# Mutational analysis of a nanobody modelled against an HxlR family regulator

The surface covered by the nanobody was formed by two stretches of the target chain. One comprised a helix end, the loop that followed it and a glutamate just beyond; the other was a helical face running from a glutamate, through small and aliphatic residues, to an arginine. The target was a DNA-binding HxlR family transcriptional regulator from Streptomycetaceae.

Target sequence: MEEEELCPCRPLLDRLGDRWSALTLSLLGEGPAYFGELERRMSPVSRKVLTQTLRGLERDGLVLRTVEQSPVVRVSYALSELGASLTGPLLAIRRWTDRHQPSVDAARSAYDAARPSPGVTALRERAAAGRATSVA

Starting nanobody sequence: QVQLVESGGGLVQPGRSLRLSCAASGYGVPYWKMAWYRQAPGKQRELVASILYGGITDYADSVKGRFTISRDNGKNTVYLQMNSLKPEDTAVYYCNVGGGRYWGQGTQVTVSS

Backbone model:
Amino acid sequence: MEEEELCPCRPLLDRLGDRWSALTLSLLGEGPAYFGELERRMSPVSRKVLTQTLRGLERDGLVLRTVEQSPVVRVSYALSELGASLTGPLLAIRRWTDRHQPSVDAARSAYDAARPSPGVTALRERAAAGRATSVA
Amino acid sequence: QVQLVESGGGLVQPGRSLRLSCAASGYGVPYWKMAWYRQAPGKQRELVASILYGGITDYADSVKGRFTISRDNGKNTVYLQMNSLKPEDTAVYYCNVGGGRYWGQGTQVTVSS
């Protein structure tokens, strides 16, 4: 069974988890932007990656592309209504991550320290023995 | 072309309330983040509150619990309810949309006895 058949939402979820897609949506939540403006604000993104990111977001119906011809030809990007509706959920995930990343890091460290392996077990036993003799 | 018209400023005593309004017009505006900034004499302009299309809000620490931002997407209007006003809230309040691109002319709020 293909992964996409198990979760038809997976391609959109993968896009929203993409660093550049999420950042682009967040920046456009503030209002429209020109390509060069996005490129500068998303440094060090490459032009190729930004182009691919914007094409994917446009294909998903989240971003609208407009060619402006005066006084010079420029391409601008803006959120569609669908894209705008997604900025709140994205911000909520980011706020959760900012608040809780230390707790996640602590849990990962505790898990890694508890996993048995000959090297880790020996190191923990030596550290515990050293701590017991020096605590006195 | 984006147009922003603020209203609701004035002179009030400490502890009173004001409600600011900003009517916005222009293509695409209903989907953009809307915000209120303020600038006191001799100070830099600072964010007061912002609100996304979906209603998610953010506030400066100095106004949390006293000010409430809201929006009516059907009228393209953003509001700032300012309760328990203090003299340090005295400033020109500016409506902003489009991530700093478009600003209103500002409305004066003065809190003094």
């Amino acid at each position: 069974m293909e992964e996409e058949e198990l979760c038809p939402c997976r391609p959109l979820l993968d896009r929203l988890g993409d660093r550049w897609s999420a950042l682009t949506l967040s920046l456009l939540g503030e209002g429209p932007a020109y390509f060069g403006e996005l490129e500068r604000r998303m440094s060090p993104v490459s032009r190729k990656v930004l182009t691919q990111t914007l094409r994917g977001l446009e294909r998903d119906g989240l971003v609208l592309r407009t060619v402006e011809q005066s006084p010079v030809v420029r391409v601008s990007y803006a959120l569609s209504e669908l894209g705008a509706s997604l900025t709140g959920p994205l911000l909520a995930i980011r706020r959760w991550t900012d608040r809780h990343q230390p707790s996640v890091d602590a849990a990962r460290s505790a898990y890694d320290a508890a996993r048995p392996s000959p090297g880790v077990t020996a190191l923990r036993e030596r550290a515990a023995a050293g701590r017991a003799t020096s605590v006195a | 072309q984006v147009q922003l018209v603020e209203s609701g400023g004035g002179l009030v005593q400490p502890g009173r309330s004001l409600r600011l309004s900003c009517a916005a017009s222009g293509y695409g505006v209903p989907y953009w983040k809307m915000a209120w900034y303020r600038q006191a004499p001799g100070k830099q302009r600072e964010l007061v509150a912002s609100i996304l299309y979906g209603g998610i809000t953010d506030y400066a620490d100095s106004v949390k619990g006293r000010f409430t931002i809201s929006r009516d997407n059907g009228k393209n209007t953003v509001y700032l309810q300012m309760n328990s006003l203090k003299p340090e809230d005295t400033a020109v309040y500016y409506c902003n949309v489009g991530g700093g691109r478009y600003w209103g002319q500002g409305t004066q709020v003065t809190v003094s006895s």

Residues were numbered sequentially along each chain, without an antibody numbering scheme. In the starting model, CDR1 and CDR3 of the binder met the target between Gly29 and Glu37, while CDR1 and CDR2 lay against the helix from Glu81 to Arg95. Every structure and outcome described here came from a computational prediction of the interface, and none from an experiment. Each design was made from, and compared with, the best one so far, termed the working design.

## 1. Gly98 to Glu

Gly98, in the binder's CDR3, shared a backbone-to-backbone hydrogen bond with target Glu30 and was mutated to glutamate. Computed binding went down, and the starting sequence remained the working design. The variant could not be placed reliably on the target, so its contacts were unknown. A carboxylate beside Glu30 may have been repelled, or the close backbone approach may have required glycine.

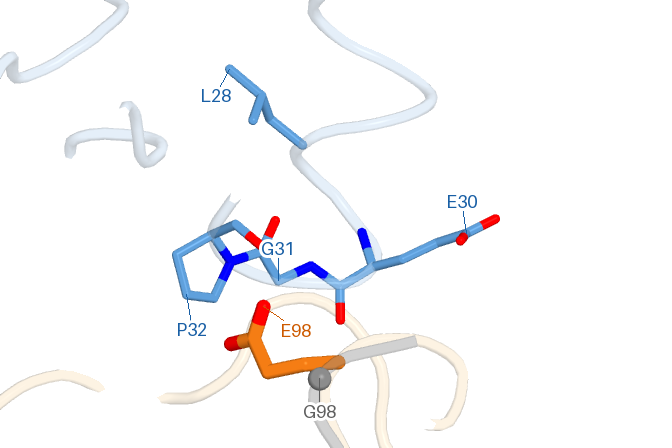
Gly98 to Glu, laid onto the earlier design's pose, with the old residue in gray, the new side chain in orange and target Leu28, Glu30, Gly31 and Pro32 in blue. Each close-up shows one of several predicted models, with close polar atoms joined by dashes; a bond that most other predictions lack is treated as absent in the text.

## 2. Leu52 to Ile

In CDR2, Leu52 rested against Thr87 and Leu91 of the target helix. Exchanging it for isoleucine gave a better predicted binder, which became the working design. Ile52 touched only Thr87 in this model, while binder Arg101 gained a packing contact with target Pro32. Isoleucine branches closer to the backbone and may have suited the local geometry better, although the contacts did not establish this.

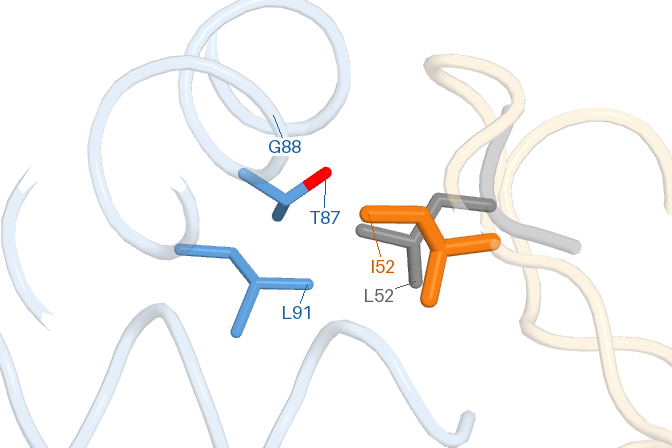
Leu52 to Ile, with target Thr87, Gly88 and Leu91.

## 3. Tyr31 to Phe and Trp32 to Tyr

Two aromatic residues of CDR1 were mutated together, Tyr31 to phenylalanine and Trp32 to tyrosine. Tyr31 had contacted target Glu81 and Ala84, hydrogen bonding to the former, and Trp32 had covered target Gly31 and Pro32. The modelled interaction got weaker, and both mutations were discarded. No dependable binding orientation emerged. Loss of the hydroxyl at position 31 or the smaller ring at position 32 could have been responsible, but the effects were not separated.

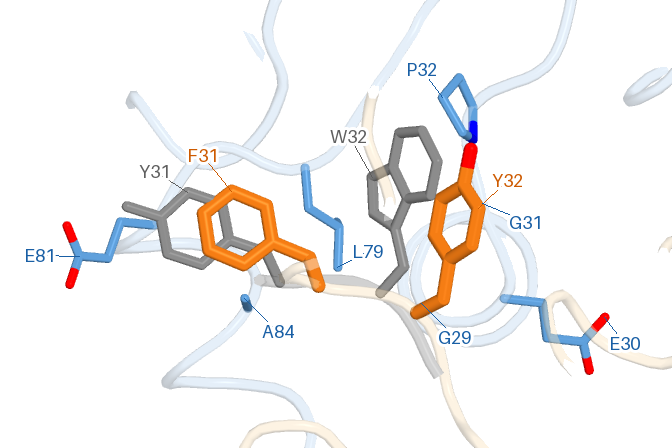
Tyr31 to Phe and Trp32 to Tyr, with target residues including Gly31, Pro32, Glu81 and Ala84.

## 4. Tyr31 to Glu

Binder Tyr31, with its ring against target Glu81 and Ala84, was next changed alone to glutamate. This design was expected to be a much weaker binder and was not kept. Its position on the target was uncertain. The mutation probably cost the aromatic packing while also replacing a hydrogen-bond partner of Glu81 with a like charge.

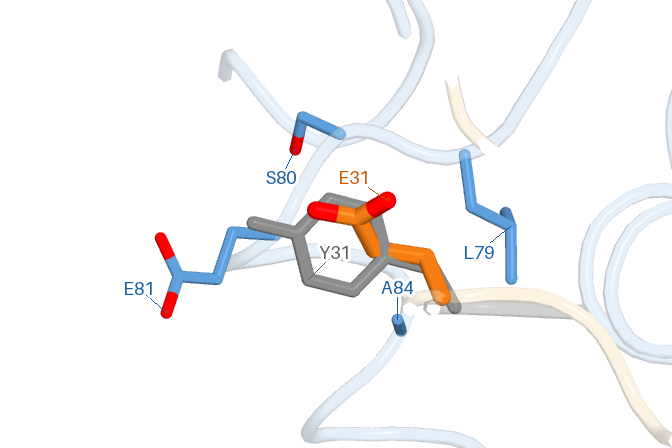
Tyr31 to Glu, beside target Leu79, Ser80, Glu81 and Ala84.

## 5. Gly98 to Asp

Aspartate was introduced in place of binder Gly98, whose main chain bonded to that of target Glu30. Computed binding went down sharply, leaving the working design unchanged. As with glutamate, the prediction settled on no clear arrangement. Both results were consistent with repulsion from Glu30 or crowding of the paired backbones; since only acidic replacements were tried, charge could not be distinguished from size.

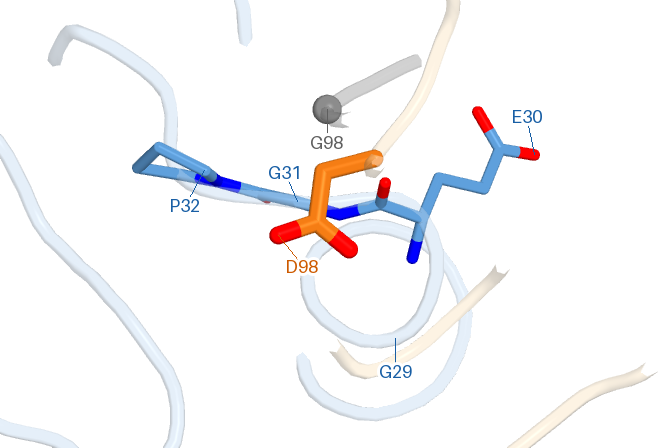
Gly98 to Asp, laid onto the earlier design's pose, with target Gly29, Glu30, Gly31 and Pro32.

## 6. Val97 to Thr

Val97 of CDR3, which had no consistent contact with the target, was mutated to threonine. The modelled interaction got stronger, and the mutation was carried forward. Thr97 just grazed target Glu30, and binder Arg101 lost its packing against target Pro32. Threonine resembles valine in shape but carries a hydroxyl, which may have been better suited to the polar surroundings of Glu30. So marginal a contact offered at most a partial explanation.

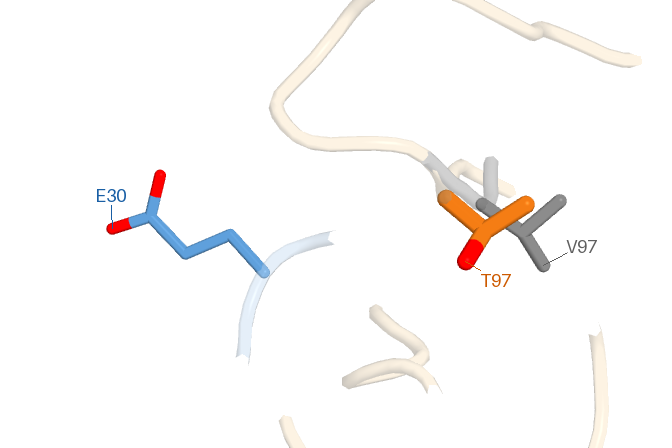
Val97 to Thr, with target Glu30.

## 7. Met34 to Lys and Arg101 to Lys

Lysine replaced both Met34 in CDR1 and Arg101 in CDR3. Met34 had made no stable target contact, whereas Arg101 had formed a salt bridge with target Glu37 and a hydrogen bond to the backbone of target Pro32. The double mutant was a better predicted binder and became the working design. Lys101 preserved both interactions, and Lys34 did not engage the target, so the contacts left the gain unexplained. The added positive charge may have complemented the target's glutamates, but neither mutation could be credited individually.

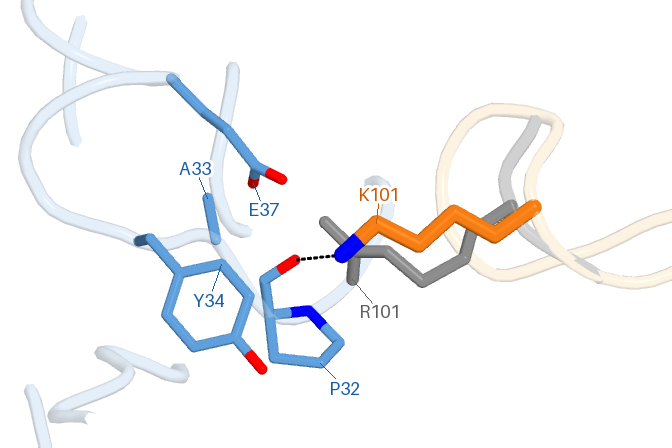
Arg101 to Lys, with target Pro32, Ala33, Tyr34 and Glu37.

## 8. Tyr53 to Pro

Tyr53 of CDR2 hydrogen bonded to target Glu81 and lay over Ala84 and Ser85 on the same helix. With proline in its place, the design was a far poorer predicted binder and was set aside. Pro53 touched target Gly29 and Ala84, but the hydrogen bond and the Ser85 contact were gone. These losses probably contributed, and proline's restricted backbone may also have strained the loop.

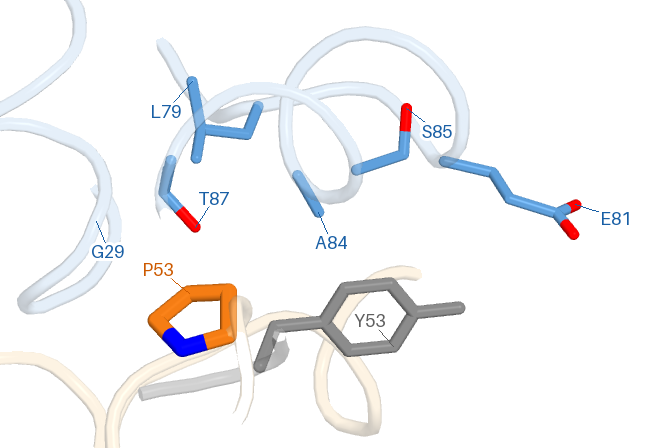
Tyr53 to Pro, with target residues including Gly29, Glu81, Ala84 and Ser85.

## 9. Tyr53 to Trp

The same binder tyrosine, the partner of target Glu81, Ala84 and Ser85, was then mutated to tryptophan. Computed binding went down, so Tyr53 was retained. Trp53 contacted only Ala84. The penalty was smaller than with proline, suggesting that an aromatic ring was of some value, but neither replacement reproduced tyrosine's bond to Glu81 or its fit against Ser85.

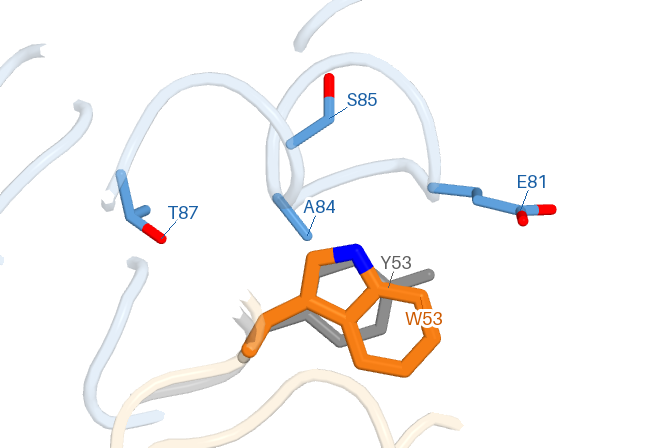
Tyr53 to Trp, with target Glu81, Ala84, Ser85 and Thr87.

## 10. Gly28 to Arg

Gly28 in CDR1, which lacked any persistent target contact, was changed to arginine. Computed binding stayed about the same, and the working design kept its glycine. Arg28 reached target Leu64, outside the main site. This peripheral contact may have been worth no more than the cost of ordering a long, flexible side chain.

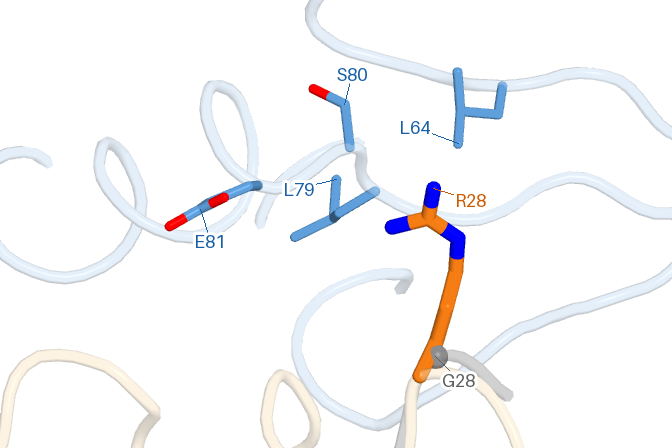
Gly28 to Arg, with target Leu64, Leu79, Ser80 and Glu81.

## 11. Ile52 to Leu

Binder Ile52, which by this stage touched both Thr87 and Leu91 of the target, was returned to leucine. The revertant was expected to be a weaker binder, and isoleucine stayed. Leu52 met the same two residues. Isoleucine had thus been preferred in two sequence backgrounds, presumably through side-chain shape or backbone preference, since the identity of its neighbours did not account for the difference.

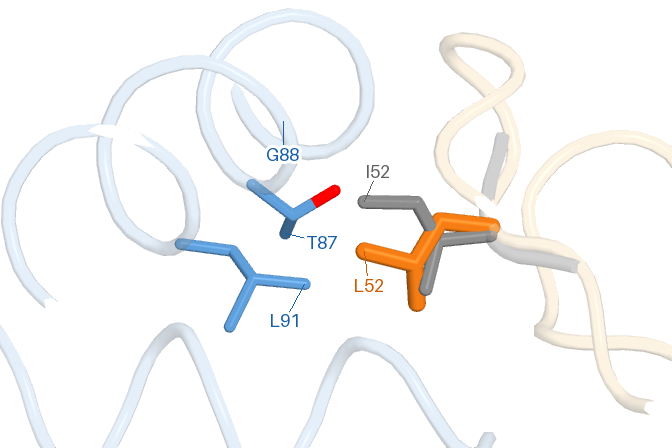
Ile52 to Leu, beside target Thr87, Gly88 and Leu91.

## 12. Lys33 to Tyr and Gly54 to Ser

This design combined Lys33 to Tyr in CDR1 with Gly54 to Ser in CDR2. Lys33 had made a main-chain hydrogen bond with target Gly29 and leaned against target Glu30, while Gly54 had no regular partner on the target. The modelled interaction became much weaker, and neither mutation was adopted. The complex was too uncertain for contacts to be assigned. Exchanging a positive charge near Glu30 for a bulky ring was a plausible cause, although loss of glycine's flexibility in CDR2 could not be excluded.

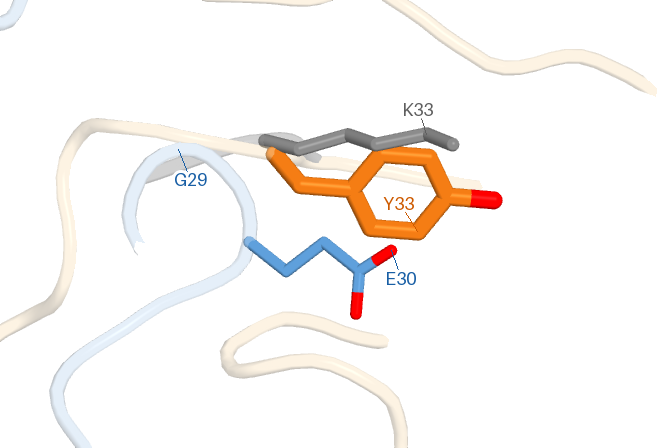
Lys33 to Tyr, laid onto the earlier design's pose, with target Gly29 and Glu30.

## 13. Tyr31 to Asp

Binder Tyr31, still against target Glu81 and Ala84 though now without the hydrogen bond, was mutated to aspartate. The result was a much poorer predicted binder, which was dropped. No trustworthy placement was obtained. The agreement with the earlier glutamate mutation supported the inference that removing the ring and setting an acid beside Glu81 was unfavorable at either side-chain length.

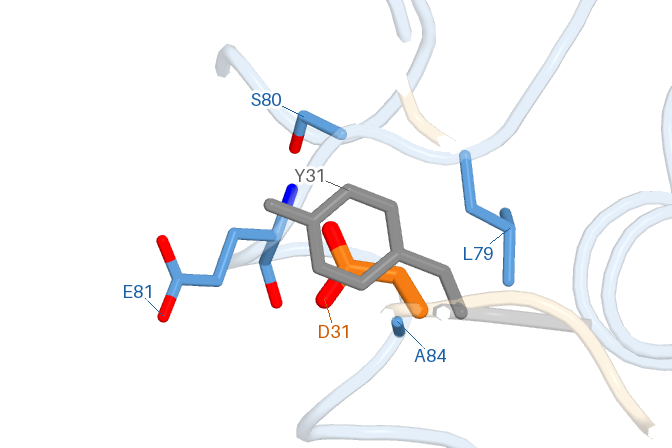
Tyr31 to Asp, with target Leu79, Ser80, Glu81 and Ala84.

## 14. Pro30 to Val

Valine was substituted for Pro30, a CDR1 residue with no sustained target contact. Computed binding went up, and this became the working design. Val30 likewise stayed off the target, and binder Lys33 ceased to pack against target Glu30, so the contacts did not explain the improvement. Removing proline's constraint may have allowed the neighbouring Tyr31 and Trp32 to settle more favorably.

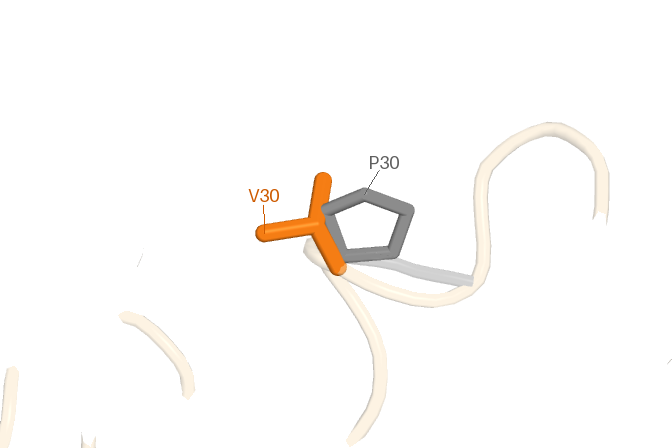
Pro30 to Val, with no target residue close enough to be drawn.

## 15. Trp32 to Gln and Ile56 to Met

Trp32 in CDR1 was mutated to glutamine, and Ile56 in CDR2 to methionine. The tryptophan had spanned target Glu30, Gly31 and Pro32, and the isoleucine had sat against target Gly88 and Leu91. Computed binding fell steeply, and the pair was rejected. Gln32 still touched Gly31 and Pro32 but lost Glu30, while Met56 left Gly88 and contacted target Leu91, Ala92 and Arg95. Glutamine may have been a poor substitute for the broad indole surface, or flexible methionine may have fitted the helix less closely; neither was tested alone.

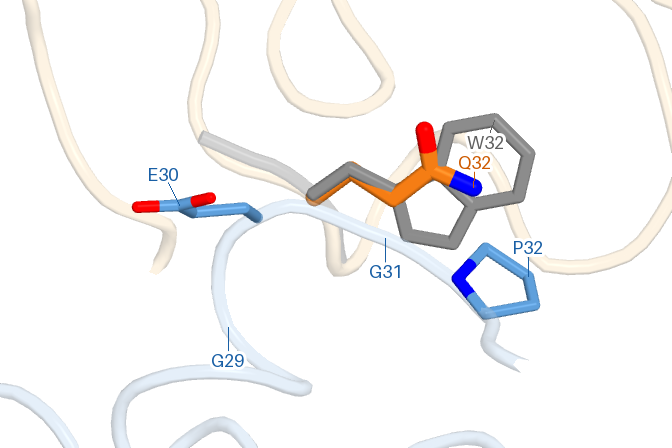
Trp32 to Gln, with target Gly29, Glu30, Gly31 and Pro32.

## The final design and the preferences of the target

Design 14 was the best overall, carrying Pro30 to Val, Met34 to Lys, Leu52 to Ile, Val97 to Thr and Arg101 to Lys. It was a far better predicted binder than the starting nanobody, although its interface was modelled with only moderate confidence.

Final sequence: QVQLVESGGGLVQPGRSLRLSCAASGYGVVYWKKAWYRQAPGKQRELVASIIYGGITDYADSVKGRFTISRDNGKNTVYLQMNSLKPEDTAVYYCNTGGGKYWGQGTQVTVSS

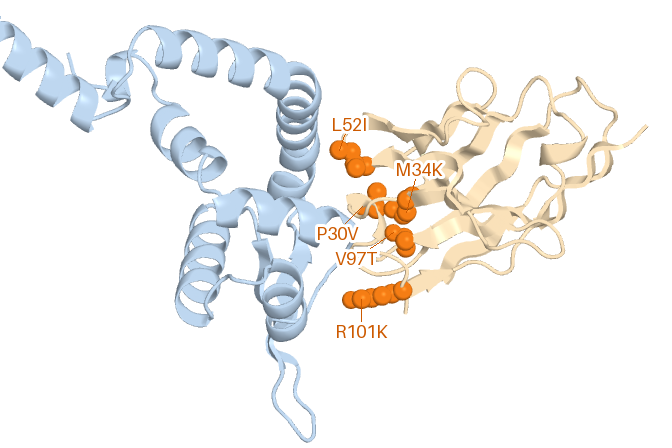
The whole final complex, with the target in pale blue, the binder in pale orange and the side chains that differ from the start as orange spheres.

Along the target helix, the predictions favored tyrosine at binder positions 31 and 53, both lying against target Ala84, with Tyr53 hydrogen bonding to target Glu81. Further along, compact hydrophobic side chains covered target Thr87, Gly88 and Leu91. Isoleucine was preferred to leucine at binder position 52, while the support for Ile56 came only from a paired mutation.

At the target loop, the favored binder laid Trp32 across target Glu30 to Pro32 and made main-chain hydrogen bonds from Lys33 to target Gly29 and from Gly98 and Gly99 to target Glu30. A basic side chain at binder position 101 paired with target Glu37. Gains in computed binding came from conservative mutations within this interface and from changes beside it, such as Val30 and Thr97.

The predictions argued most clearly against acidic residues at binder positions 31 and 98, each next to a target glutamate, and against proline or tryptophan in place of Tyr53. With less certainty, because the mutations came in pairs, they also disfavored shrinking Trp32 or replacing Lys33 with an aromatic residue.